The binder in this series covers a narrow strip of its target: the exposed edge of a β-strand, the loop that leads into it, and a little of a nearby helix. The strip is mixed in character. The loop end is greasy, while the strand beyond it offers polar and charged groups. The target is the tRNA threonylcarbamoyladenosine biosynthesis protein TsaE from a Planctomycetaceae bacterium, part of the bacterial machinery that makes a widely conserved tRNA modification.

Everything here, structures and outcomes alike, was computed by a structure prediction model; nothing has been tested at the bench.

Target sequence: MEHTYLSQSLADTHKLAERFVKSIPEGTTIALLGTLGAGKTAFVQGVGLASGITANSITSPTFVLCNEYVGTQSIYHLDAYRLADSDEFSQLGPEEMYQSKHYVFIEWADRVVDCLPREYITIQINIKSHDSRLFVVSSTDTLEQKVKRWMDSISNE

Starting binder sequence: LRILGFEPKTPAAREIERQILEFYEEHPDDDDVNELEVEVDGIIHEITFKRIDGKVVIYHQRHRPA

In the starting model, the binder's third strand, residues 57 to 64, lay along the target's strand from Leu65 to Val70, and the two were joined by backbone hydrogen bonds. Side chains added to that. The binder's Tyr59 rested on the target's Leu65 and Leu92, its His60 and Arg62 both engaged the target's Glu68, and its His63 hydrogen-bonded to the target's Asn67. Each mutant below carried two replacements and was compared with the incumbent, the best design up to that point.

## Mutant 1: tyrosine 59 to alanine, proline 65 to phenylalanine

The likely effect of this pair was that binding would get much weaker, by prediction, so the starting design remained the incumbent. Tyr59 sits mid-strand, where its ring covered the target's Leu65 and Leu92. Pro65, near the binder's tail, only brushed the target's Val70. The model could not place the mutant with confidence, so there are no new contacts to read. Alanine is too small to cover what tyrosine covered, which may be part of the reason, but the pair was not separated.

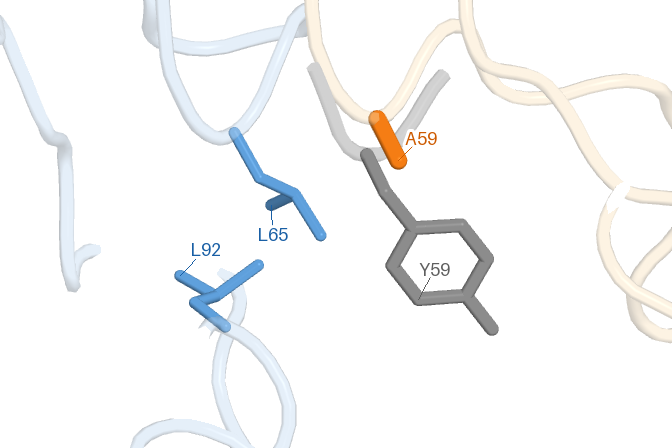
Tyrosine 59 to alanine, with the old side chain in gray, the new one in orange and the target's Leu65 and Leu92 in blue. Throughout, dashed lines are the polar contacts of just the one model drawn; a bond that most other predictions lack is treated as absent in the text.

## Mutant 2: tyrosine 59 to valine, histidine 63 to valine

Built from the incumbent, this mutant was predicted to be the weaker binder toward the target, and it was set aside. Both positions kept their backbone hydrogen bonds to the target's strand. What went missing was side-chain contact: Val59 no longer packed against the target's Leu65 or Leu92, and Val63 lost the hydrogen bond to the target's Asn67, though it still touched Tyr69. The binder's Gln61 picked up a bond to Asn67 instead. Valine has no polar group to offer an asparagine, which may have contributed to the loss.

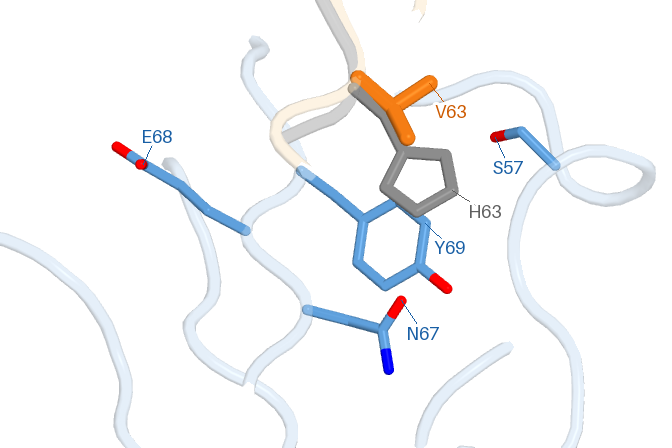
Histidine 63 to valine, beside the target's Ser57, Asn67, Glu68 and Tyr69.

## Mutant 3: leucine 4 to alanine, alanine 13 to glutamate

What happened to predicted binding with these two replacements was that it went up, and the mutant became the new incumbent. Residue 4 is in the binder's opening loop, where leucine and alanine alike made only glancing contact with the target's Phe63. Residue 13 is in the first helix. Alanine had no lasting contact there, while glutamate just reached the target's Thr59. Contacts this slight don't explain the gain, and nothing shows which replacement mattered more. Ala4 and Glu13 were carried forward together.

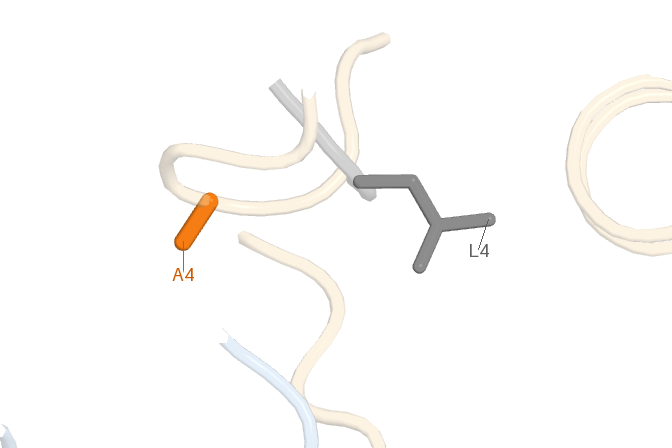
Leucine 4 to alanine, with the old binder laid onto the new pose; no target residue lies close enough to be drawn.

## Mutant 4: glutamate 13 to leucine, isoleucine 58 to valine

With these replacements engineered in, the target was expected to find the binder an unchanged partner, so the incumbent stayed. Leu13 packed on the target's Phe63, where Glu13 had only grazed Thr59. Val58, on the interface strand, kept Ile58's packing on Val64 and its backbone bonds to Leu65, and also touched Phe63. Against that, the binder's Tyr59 lost its packing on Leu65. Valine and isoleucine are both greasy and similar in shape, which may be why the exchange cost little.

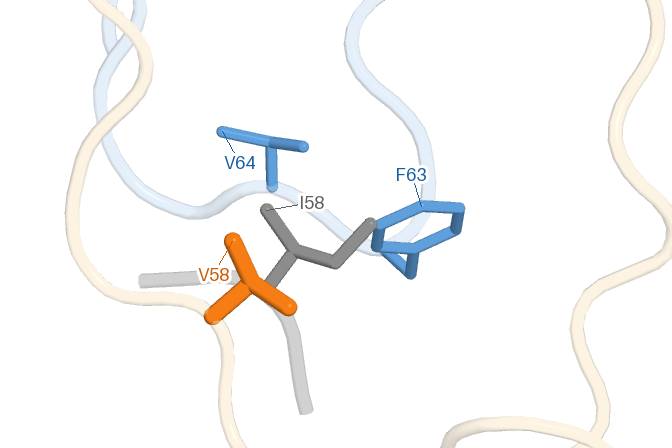
Isoleucine 58 to valine, facing the target's Phe63 and Val64.

## Mutant 5: arginine 62 to phenylalanine, proline 65 to valine

The likely effect of this pair was much weaker binding, according to the prediction, and the incumbent held. Arg62 had formed a salt bridge with the target's Glu68 while its chain lay against Glu68 and Val70. The mutant had no confident placement, so what Phe62 would touch is unknown. Phenylalanine carries no charge to pair with Glu68, a plausible source of the trouble, although Pro65 was replaced at the same time.

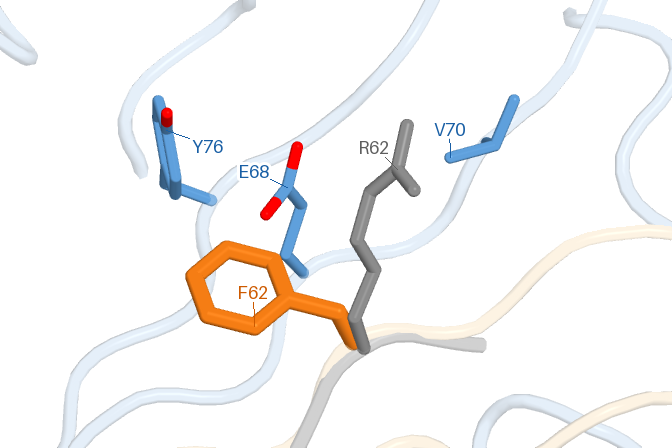
Arginine 62 to phenylalanine, with the mutant laid onto the earlier design's pose, near the target's Glu68, Val70 and Tyr76.

## Mutant 6: glutamine 61 to tyrosine, proline 65 to leucine

This mutant of the incumbent was predicted to be by far the weaker binder toward the target, and it was dropped. Gln61 had held the target's Cys66 and Glu68 through its backbone alone. Tyr61 kept those bonds and added packing on the target's Val64, while Leu65 lost the faint touch on Val70 that proline had made. On paper that is close to an even trade, so the contacts don't account for so large a drop.

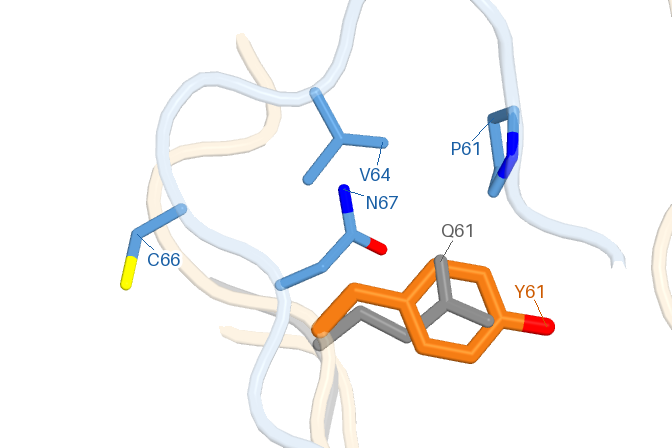
Glutamine 61 to tyrosine, near the target's Pro61, Val64, Cys66 and Asn67.

## Mutant 7: glycine 5 to serine, histidine 60 to phenylalanine

What happened to binding here, as modelled, was that it went down, and the incumbent was kept. Ser5, in the opening loop, still grazed the target's Phe63 and now reached Arg82 as well, also lightly. The larger change was at position 60. His60 had packed on the target's Cys66 and Glu68 and hydrogen-bonded to Glu68; Phe60 kept only the packing on Cys66. A phenylalanine side chain cannot hydrogen-bond to a glutamate, which probably hurt.

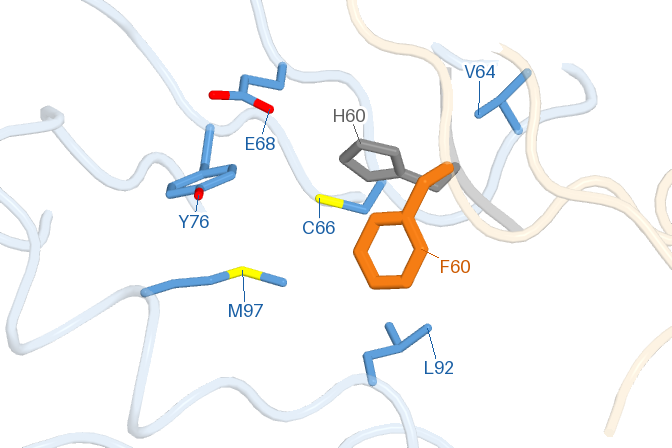
Histidine 60 to phenylalanine, among the target's Val64, Cys66, Glu68, Tyr76, Leu92 and Met97.

## Mutant 8: tyrosine 59 to phenylalanine, histidine 63 to glutamine

With both replacements in place, the target was predicted to find the binder a far looser partner, so the incumbent stood. By this stage Tyr59 packed on the target's Leu65 only, and His63 still bonded to Asn67 and rested on Tyr69. No confident pose emerged for the mutant, which leaves its contacts unknown. Glutamine can hydrogen-bond but lacks histidine's ring, so a poorer fit at position 63 is possible. This pair alone could not say which change was to blame.

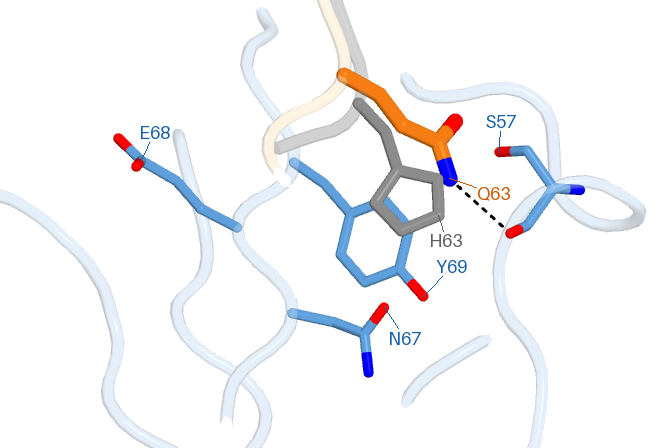
Histidine 63 to glutamine, near the target's Ser57, Asn67, Glu68 and Tyr69.

## Mutant 9: isoleucine 43 to methionine, proline 65 to alanine

The likely effect of this pair was weaker binding, by prediction, and the incumbent was retained. Ile43 is on the binder's second strand, at the margin of the interface, where it packed on the target's Thr54. Met43 found no lasting contact, and Ala65 lost proline's light touch on Val70. Methionine is more flexible than isoleucine and may settle less readily against a small patch.

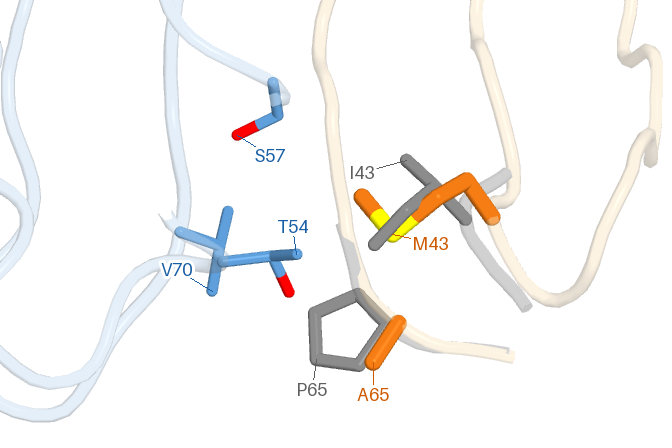
Isoleucine 43 to methionine and proline 65 to alanine, with the target's Thr54, Ser57 and Val70.

## Mutant 10: alanine 4 to valine, glutamate 13 to arginine

Built from the incumbent, this mutant was the weaker binder toward the target in the prediction, and it went no further. Val4 brushed the target's Phe63 much as Ala4 had. Arg13 lost the slight contact that Glu13 had made with Thr59. Reversing the charge at position 13 may have been unfavorable, but the contacts involved were small and the evidence is thin.

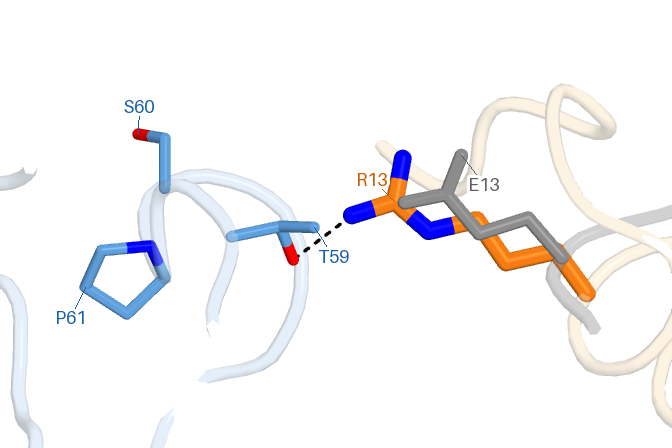
Glutamate 13 to arginine, near the target's Thr59, Ser60 and Pro61.

## Mutant 11: glutamate 13 to lysine, glutamine 61 to lysine

What happened to predicted binding with two new lysines was that it fell steeply, and the incumbent remained. Glu13 had only skimmed the target's Thr59, while Gln61 sat in the middle of the paired strands, bonded through its backbone to Cys66 and Glu68. The model gave no confident placement for the mutant. A charged side chain at position 61 would probably be poorly matched to the greasy Val64 nearby.

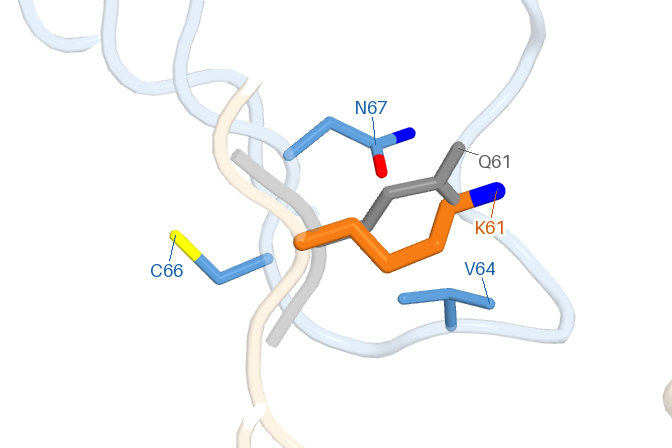
Glutamine 61 to lysine, near the target's Val64, Cys66 and Asn67.

## Mutant 12: isoleucine 58 to valine, arginine 64 to tyrosine

With this pair engineered in, the target was expected to find the binder a much looser partner, and the incumbent stayed. Yet the modelled contacts looked healthy. Val58 packed on the target's Phe63 and Val64 and kept its backbone bonds to Leu65, and Tyr64 lay on Val70 just as Arg64 had. Valine 58 had also been part of a mutant that held level, which casts some suspicion on tyrosine 64, but the contacts offer no explanation.

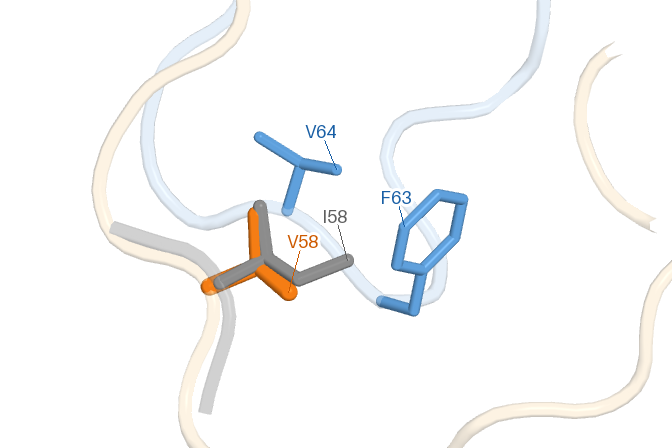
Isoleucine 58 to valine, facing the target's Phe63 and Val64.

## Mutant 13: glutamate 13 to aspartate, tyrosine 59 to phenylalanine

The likely effect of this pair was binding neither stronger nor weaker, by prediction, so the incumbent was not displaced. Asp13 packed on the target's Phe63 rather than grazing Thr59. Phe59 kept the backbone bonds to Cys66 but lost the packing on Leu65. Phenylalanine retains tyrosine's ring, which may be why it was tolerated. The result also hints that glutamine 63 did most of the harm when it was paired with this same phenylalanine.

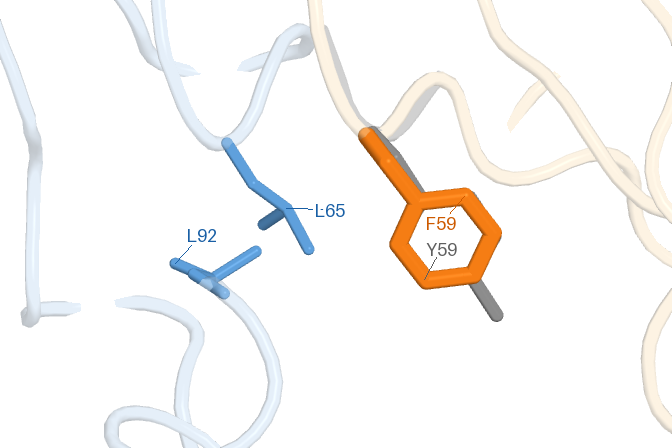
Tyrosine 59 to phenylalanine, near the target's Leu65 and Leu92.

## Mutant 14: phenylalanine 6 to alanine, glutamine 61 to isoleucine

This mutant of the incumbent was predicted to be by far the stronger binder toward the target, and it became the new incumbent. In the opening loop, Phe6 had barely met the target's Phe63; Ala6 packed on Thr62 and formed backbone hydrogen bonds with it. Ile61 kept its backbone bonds to Cys66 and Glu68 and now packed on Phe63 and Val64. The binder's Pro8, Ile16 and Glu17 also closed in on Phe63. A greasy side chain at 61 suits those greasy neighbors, though the two replacements share the credit.

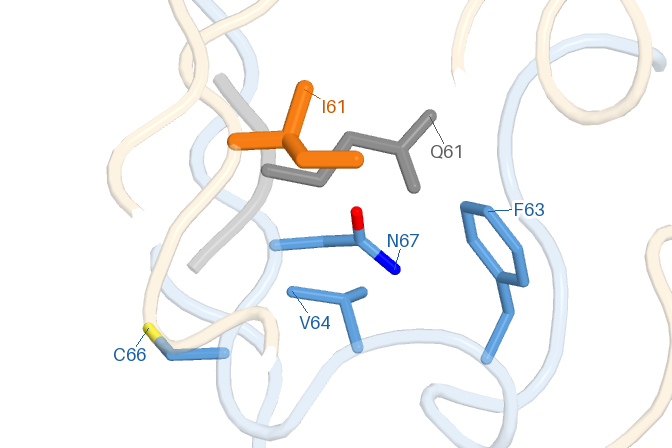
Glutamine 61 to isoleucine, against the target's Phe63, Val64, Cys66 and Asn67.

## Mutant 15: alanine 6 to tyrosine, histidine 63 to glutamate

What happened to binding with this pair, as computed, was that it went down sharply, and the incumbent was kept. Ala6 had been snug against the target's Thr62, and His63 was bonded to Asn67 and packed on Asn67 and Tyr69. The mutant could not be placed with confidence. Glutamate 63 would bring a negative charge close to the target's own Glu68, a likely source of repulsion, but the bulky tyrosine at position 6 may have mattered too.

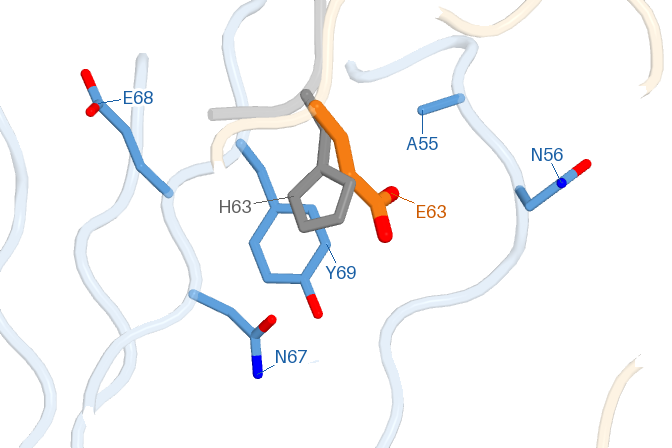
Histidine 63 to glutamate, near the target's Ala55, Asn56, Asn67, Glu68 and Tyr69.

## Mutant 16: proline 11 to lysine, isoleucine 58 to valine

With these replacements, the target was predicted to find the binder an unchanged partner, and the incumbent was left in place. Residue 11, in the first helix, had no steady contact with the target either before or after. Val58 reproduced Ile58's contacts with Phe63, Val64 and Leu65. Elsewhere, the binder's Ile3 gained packing on Phe63 while His60 lost its packing on Cys66. The close match between valine and isoleucine may explain the level result.

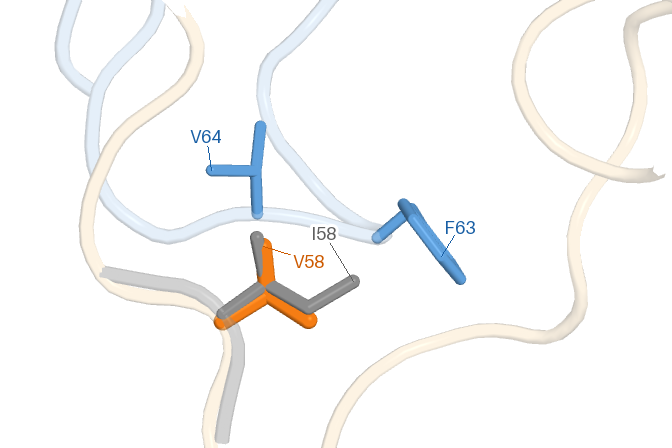
Isoleucine 58 to valine, facing the target's Phe63 and Val64.

## The design that came out ahead

The overall best was mutant 14, which carries alanine 4, alanine 6, glutamate 13 and isoleucine 61. It was predicted to bind far better than the starting design, with a confidently modelled interface.

Final binder sequence: LRIAGAEPKTPAEREIERQILEFYEEHPDDDDVNELEVEVDGIIHEITFKRIDGKVVIYHIRHRPA

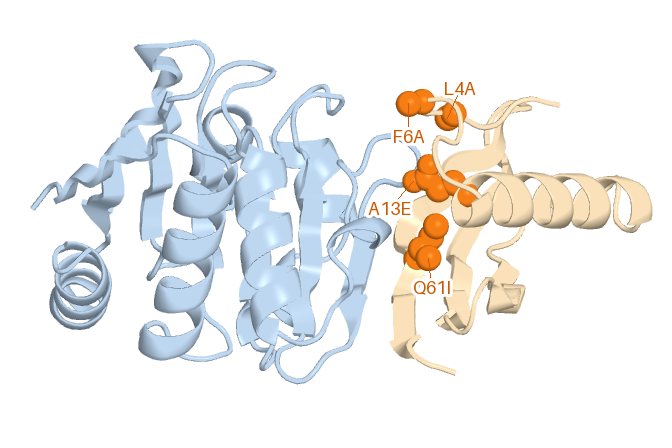
The whole final complex, with the target in pale blue, the binder in pale orange and the side chains that differ from the start as orange spheres.

## What this target wants from a binder

The predictions favor a binder strand paired along the target's Leu65 to Val70, with side chains matched to what each stretch offers. Backbone pairing alone was not enough, since several weaker mutants kept it.

At the greasy end, around the target's Phe63 and Val64, binder position 58 did well with isoleucine, and valine twice came out level. Position 61 favored isoleucine; tyrosine and lysine there each belonged to a much weaker pair. Position 59 seems to want an aromatic ring, because phenylalanine was tolerated once, while alanine and valine appeared only in losing pairs.

Toward the target's Asn67 and Glu68, the needs turn polar. Keep histidine at 60 and arginine at 62, which both engage Glu68. Keep histidine at 63 as well: valine, glutamine and glutamate all came with losses, though always alongside a second change.

In the loop and first helix, small alanine at 6 looks better than tyrosine. Position 13 accepted glutamate, aspartate or leucine, but arginine and lysine appeared only in weaker mutants. At the margins, isoleucine 43, arginine 64 and proline 65 are best left alone for now, since every mutant that changed them was predicted to be weaker, even though none of them was tested by itself.